The starting design was a nanobody modeled against a bacterial PpiC domain-containing protein.

Target: MLAGEMRARYILVETEASARKILEKMAQGADFSQLAQQLSIAPNAKQGGDLGFFGPGELMPEIEEVVVKLKVGELSPVVELPVGYIVVQRLN

Starting nanobody: QVQLVESGGGLVQPGGSLRLSCAASRSILDLFYMGWYRQAPGKERESVASHIQDRPSYYADSVKGRFTISRDNAKNTVYLQMNSLKPEDTAVYYCTTGGDDGAKYSWGQGTQVTVSS

Here is the predicted structure of the unmutated complex.
């Protein structure tokens, strides 16, 4: 039942500048989970931003659109949402 | 797991007002995000207004100054007050909320708003 399902994690912040700093820190080797715990305003921050496994239609449309274009392990650019800015990493 | 029921849609003349309601099956104090999307015929669903706990509300540019999102925590209900309605606001309006992760959304059934002479 995991066939066709994806997994991702994300960090939600209030400003584009903060999201760009996260990408800079990731390029320098920072740990995504620790950055999420420290910086994310999303309710899953303490779980490292993890979304678990999900299928089509389960995510906010703006996030799903990004995840489907990512290779496994790849980070998104900064993505603007109605409620803030995110960086997403595909995990499966 | 969260059931959402929208109401308050209808037919209204341009310049008129409507208030949409979205009743949730659990306490809205426990929900990170509640918001309104709309979908006009032949168009993609778009965000209209939203609220994150303890943060300013978001509004799409097309509705700023005319629409107001609010809530009644005791009734577990979120409202969308729509003033100065235009034909371009005609759409099915959907209430939505994020889950425990803030990104897996539950949606209501939608309520039709028609703005026509």

Numbering runs sequentially along each chain, without an antibody scheme. The binder's CDR3 lay along target Tyr10, Leu51 and Glu58 to Met60, with hydrogen bonds involving the backbone. CDR1 and CDR2 met target Leu12, Glu14, Pro43, Pro82 and Val83, while framework Tyr37 and Trp107 reached the helix carrying target Pro61 and Glu62. All structures and binding effects here were computed, and none was tested experimentally.

The first step changed binder tyrosine 33, which rested on target Val83, to arginine. Predicted binding was weaker than for the starting design. The variant could not be placed reliably, perhaps because a charge suits a valine neighbor poorly.

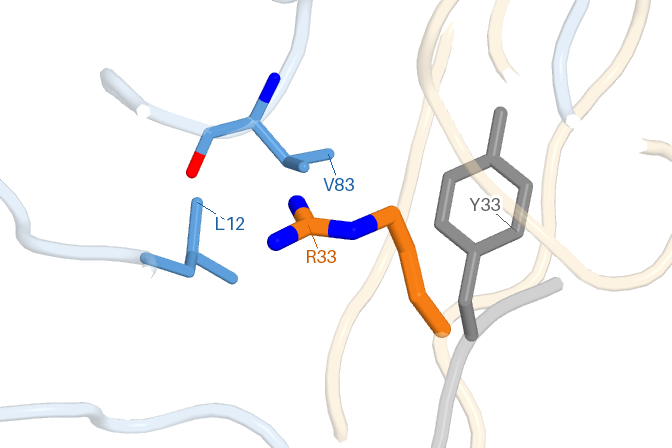
Tyrosine 33 to arginine, overlaid on the earlier pose near target Leu12 and Val83, with the old side chain gray, the new orange and target residues blue. Each close-up shows one of several predicted models, with close polar atoms joined by dashes; the text follows the consensus of the predictions, so the two can differ.

Binder lysine 104 to threonine replaced a residue that touched target Leu51 and hydrogen-bonded to the backbone of Leu51 and Phe53. The modeled interaction was essentially unaffected. Threonine traded those contacts for one with target Glu58, suggesting they were dispensable. Lysine stayed.

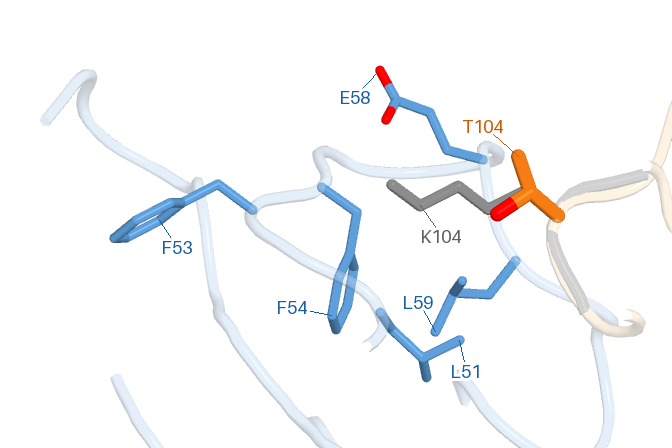
Lysine 104 to threonine, with target Leu51, Phe53 and Glu58.

Next, binder phenylalanine 32, against target Leu12 and Pro43, went to methionine, and isoleucine 52, against target Val83, to valine. The pair was predicted to underperform the starting design. No dependable pose emerged; either substitution could have loosened the hydrophobic fit.

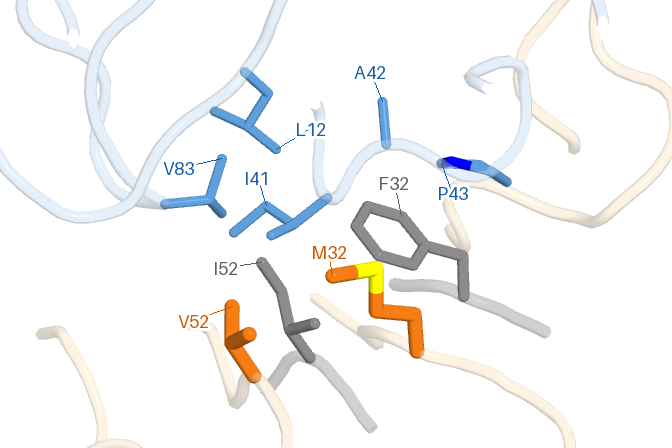
Phenylalanine 32 to methionine and isoleucine 52 to valine, with target Leu12, Pro43 and Val83.

Binder tyrosine 33, beside target Val83, was then changed to leucine. Predicted binding was stronger, making this the best design so far. Leucine kept the Val83 contact, and its smaller nonpolar side chain probably fitted more comfortably.

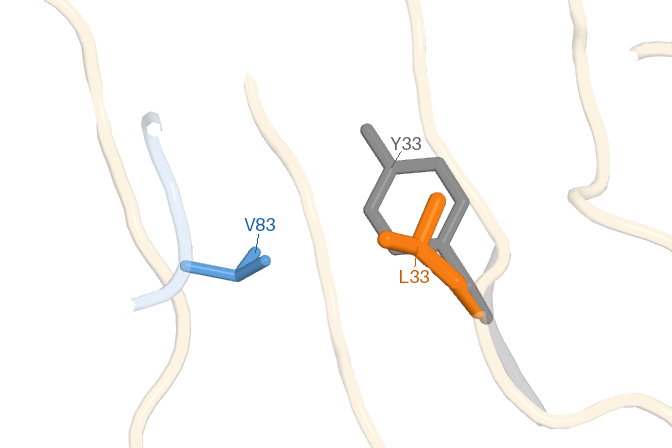
Tyrosine 33 to leucine, with target Val83.

On that background, binder isoleucine 52, also touching target Val83, became methionine. The modeled interaction was strongly disfavored, and the pose became uncertain. A flexible, unbranched chain may be a poor replacement for isoleucine's compact shape.

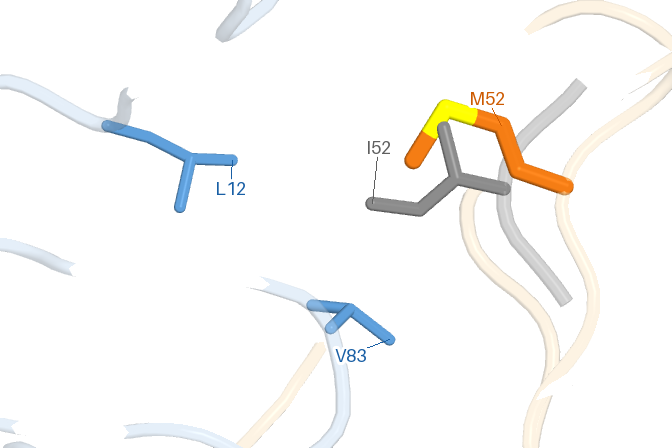
Isoleucine 52 to methionine, overlaid on the earlier pose near target Leu12 and Val83.

Binder phenylalanine 32 to leucine was paired with aspartate 100 to tryptophan. The ring had covered target Leu12, Ile41, Ala42 and Pro43, while the aspartate only grazed Pro43 and Asn44. This binder was predicted to fall far short of the best design so far. With no trustworthy pose, lost ring surface and added bulk were both possible causes.

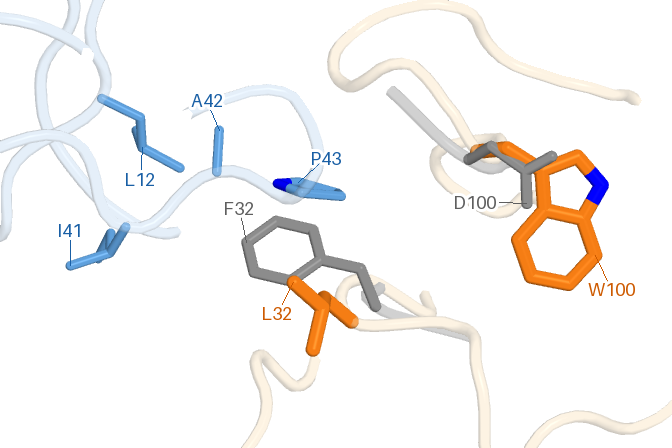
Phenylalanine 32 to leucine and aspartate 100 to tryptophan, with target Leu12 and Ile41 to Pro43.

The next step combined binder aspartate 101 to threonine with lysine 104 to arginine. The aspartate touched target Asn44 and Leu51 and made a backbone hydrogen bond to Tyr10; the lysine lay against Leu51 and Phe54, bonding to the nearby backbone. Predicted binding was equivalent, and neither was kept. The hydrogen bonds survived, threonine lost Leu51, and arginine formed a salt bridge with target Glu58.

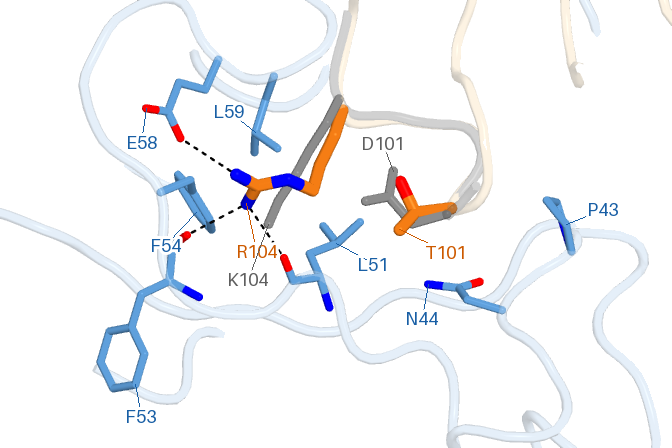
Aspartate 101 to threonine and lysine 104 to arginine, with target Asn44, Leu51 and Glu58.

Binder lysine 104 to arginine was then tried alone, at the same target strand. The modeled interaction was again unaffected, so lysine remained. Arginine kept the bonds to target Leu51 and Phe53 and paired with Glu58, but solvent-exposed salt bridges often contribute little, which may apply here.

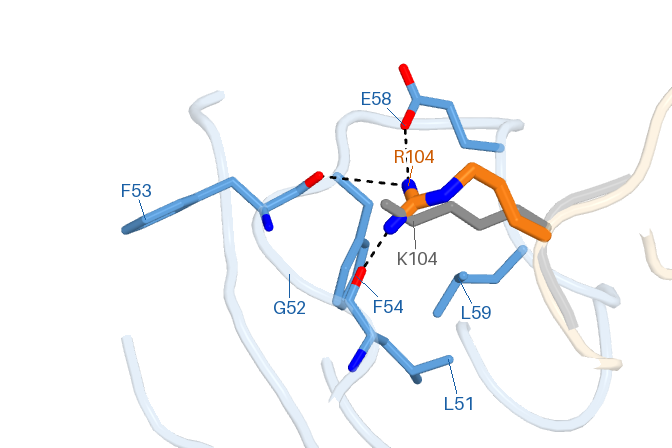
Lysine 104 to arginine, with target Leu51, Phe53 and Glu58.

Binder phenylalanine 32 to leucine, at the patch around target Pro43, returned with alanine 103 to glycine. The alanine touched target Tyr10 and shared a backbone hydrogen bond with Met60. The variant was predicted to underperform by a wide margin and had no reliable placement. Glycine may have loosened the loop, though every variant lacking Phe32 had fared poorly.

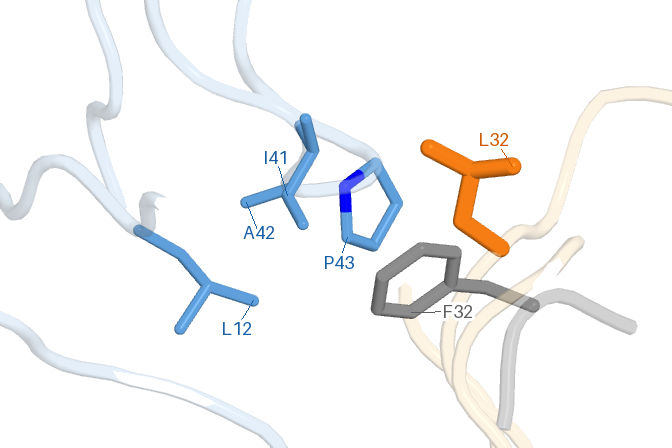
Phenylalanine 32 to leucine, with target Leu12 and Ile41 to Pro43.

Binder leucine 33, against target Val83, next became serine. Predicted binding was far weaker, with no settled pose. Serine was probably too small to cover the valine.

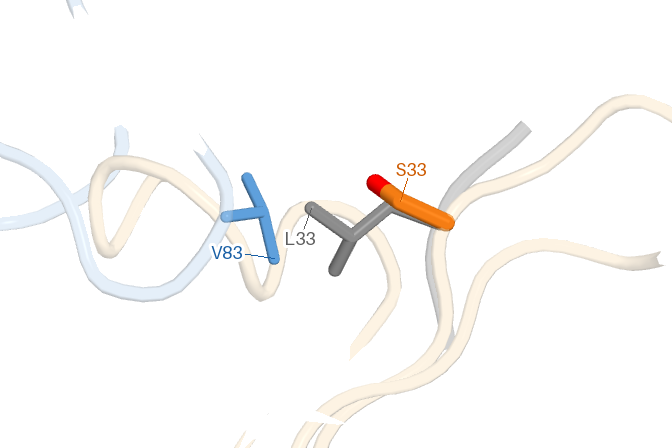
Leucine 33 to serine, overlaid on the earlier pose near target Val83.

Binder aspartate 101 to tyrosine and lysine 104 to isoleucine then altered both residues flanking target Leu51. The modeled interaction was disfavored. Tyrosine kept Tyr10 and Leu51 but lost Asn44, isoleucine only brushed Glu58 and Leu59, and binder Leu33 gained target Met60. The lysine's lost hydrogen bonds were an incomplete explanation, since threonine had done without them.

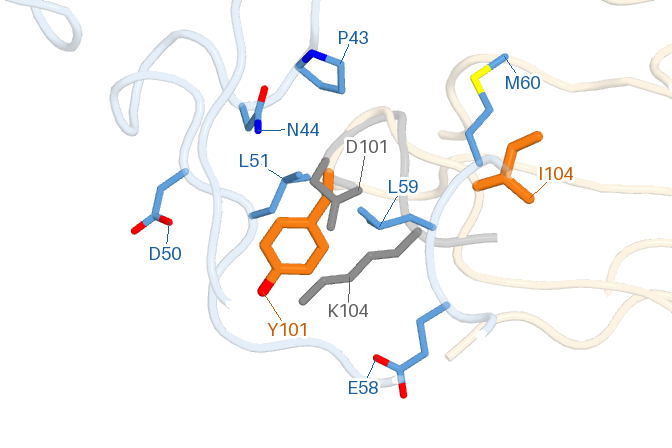
Aspartate 101 to tyrosine and lysine 104 to isoleucine, with target Asn44, Leu51, Glu58 and Leu59.

Binder lysine 104, along target Leu51 to Phe54, was also changed to histidine. This binder was predicted to underperform the best design so far. Its pose was unresolved; a rigid ring may fit less easily here than lysine, arginine or the small threonine.

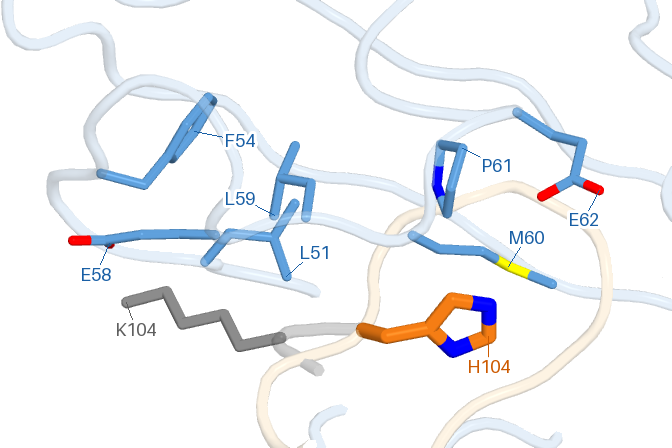
Lysine 104 to histidine, overlaid on the earlier pose near target Leu51, Phe54 and Glu58 to Glu62.

Binder leucine 33 to phenylalanine revisited the contact with target Val83. Predicted binding was weaker. The contact persisted, so the likely issue was size, with phenylalanine, like tyrosine, somewhat too large.

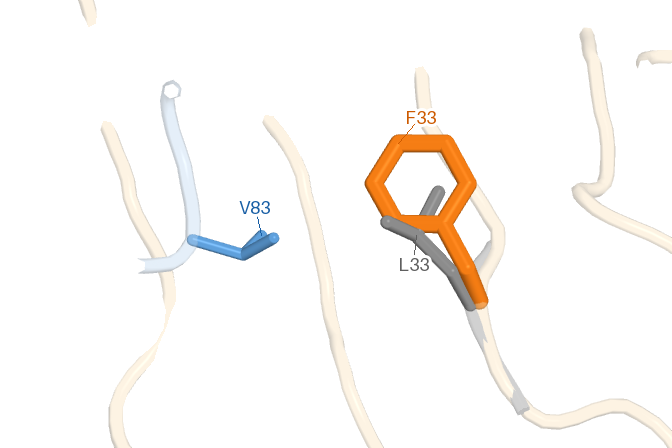
Leucine 33 to phenylalanine, with target Val83.

Binder tyrosine 58, lying on target Pro82, became tryptophan. The modeled interaction was about unchanged, and tyrosine stayed. Tryptophan kept the contact and added a hydrogen bond to the Pro82 backbone, but either ring apparently served the proline adequately.

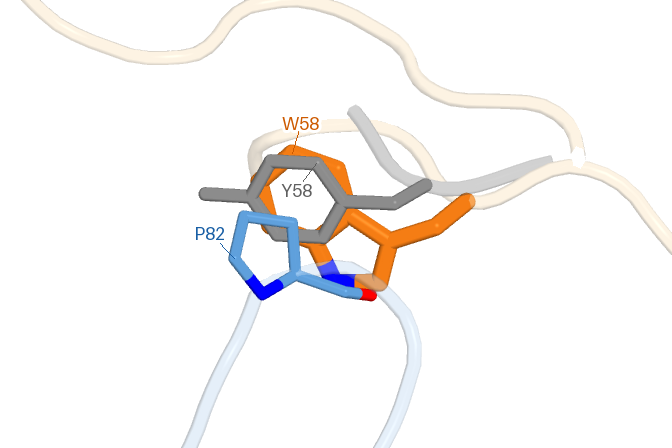
Tyrosine 58 to tryptophan, with target Pro82.

Binder aspartate 101 to threonine, beside target Asn44 and Leu51, was next joined by tyrosine 105 to methionine. The tyrosine touched target Met60 and Pro61 and shared a backbone hydrogen bond with Glu58. The pair was predicted to outbind the best design so far by a large margin, and replaced it. Both backbone bonds remained, while the contacts with Asn44 and Pro61 went, which did not explain the gain. Since threonine had seemed neutral earlier, methionine adapting to Met60 was the likelier source, although it was never tested alone.

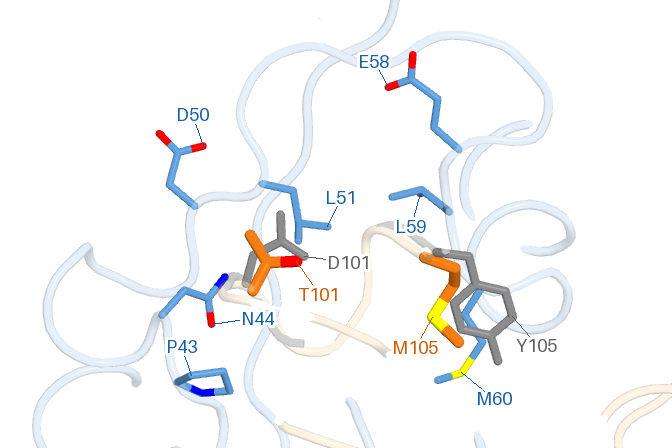
Aspartate 101 to threonine and tyrosine 105 to methionine, with target Asn44, Leu51, Glu58 and Met60.

From there, binder leucine 33, on target Val83, became histidine, and threonine 101, at target Tyr10 and Leu51, reverted to aspartate. Predicted binding was stronger, and both were carried forward. Histidine held Val83, aspartate regained Asn44, and binder Ala103 picked up target Leu51. The small ring or the closer CDR3 fit could each have helped.

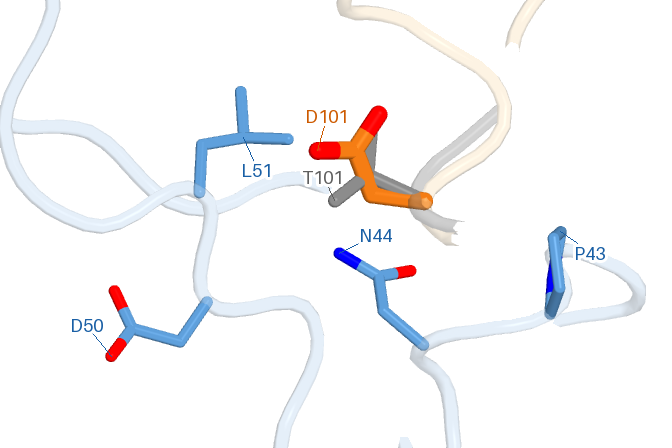
Threonine 101 to aspartate, with target Asn44 and Leu51.

Binder aspartate 100, at the fringe of target Pro43 and Asn44, then became serine, while aspartate 101, against Asn44 and Leu51, became threonine. The modeled interaction was disfavored. Serine remained peripheral and threonine lost Asn44; that loss or the removal of negative charge may have mattered.

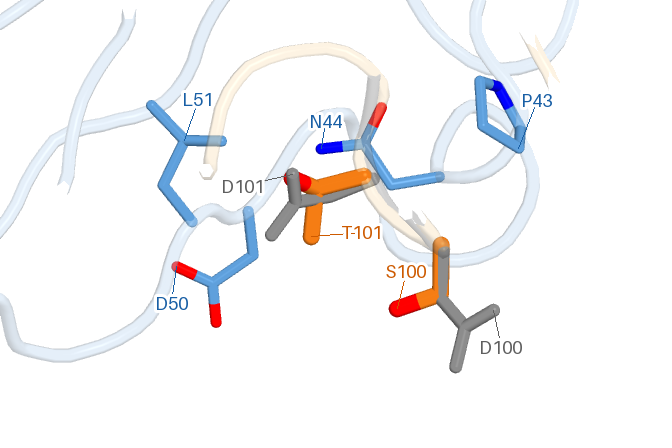
Aspartate 100 to serine and aspartate 101 to threonine, with target Pro43, Asn44 and Leu51.

Binder histidine 33 to leucine, at target Val83, was also paired with aspartate 100 to serine, near target Pro43 and Asn44. This binder was predicted to underperform the best design so far. Leucine kept Val83, and binder Arg55 gained target Ile41, but Ala103 lost Leu51. Serine was common to both recent setbacks, though neither isolated it.

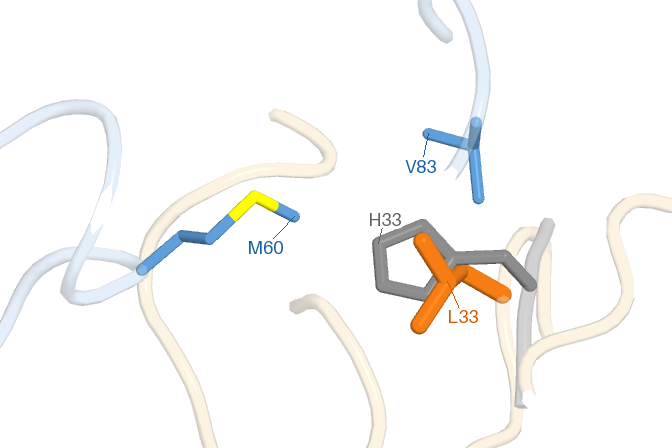
Histidine 33 to leucine, with target Met60 and Val83.

The best design overall differed from the start by tyrosine 33 to histidine and tyrosine 105 to methionine. It had a confidently modeled interface and far stronger predicted binding.

Final nanobody: QVQLVESGGGLVQPGGSLRLSCAASRSILDLFHMGWYRQAPGKERESVASHIQDRPSYYADSVKGRFTISRDNAKNTVYLQMNSLKPEDTAVYYCTTGGDDGAKMSWGQGTQVTVSS

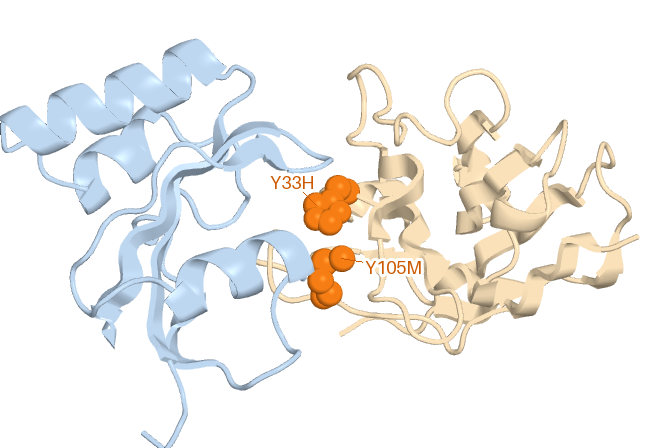
The final complex, target pale blue and binder pale orange, with side chains that differ from the start as orange spheres.

For this target, the predictions favored binder Phe32 over the patch from target Leu12 to Pro43, with Ile52 and a medium-sized residue at 33, histidine or leucine, against target Val83. They favored a CDR3 keeping its hydrogen bonds to target Tyr10, Glu58 and Met60, with aspartates at 100 and 101, alanine at 103 and, probably, methionine at 105. Binder Tyr37, Arg55 and Trp107 held target Glu62, Glu14 and Pro61 but were never varied. Position 58 accepted tyrosine or tryptophan, and 104 accepted lysine, arginine or threonine, with no predicted reward for extra polar contacts. The models argued against arginine, serine or large rings at 33, methionine at 52 and histidine at 104, and, from paired substitutions only, against replacing Phe32 or Asp100.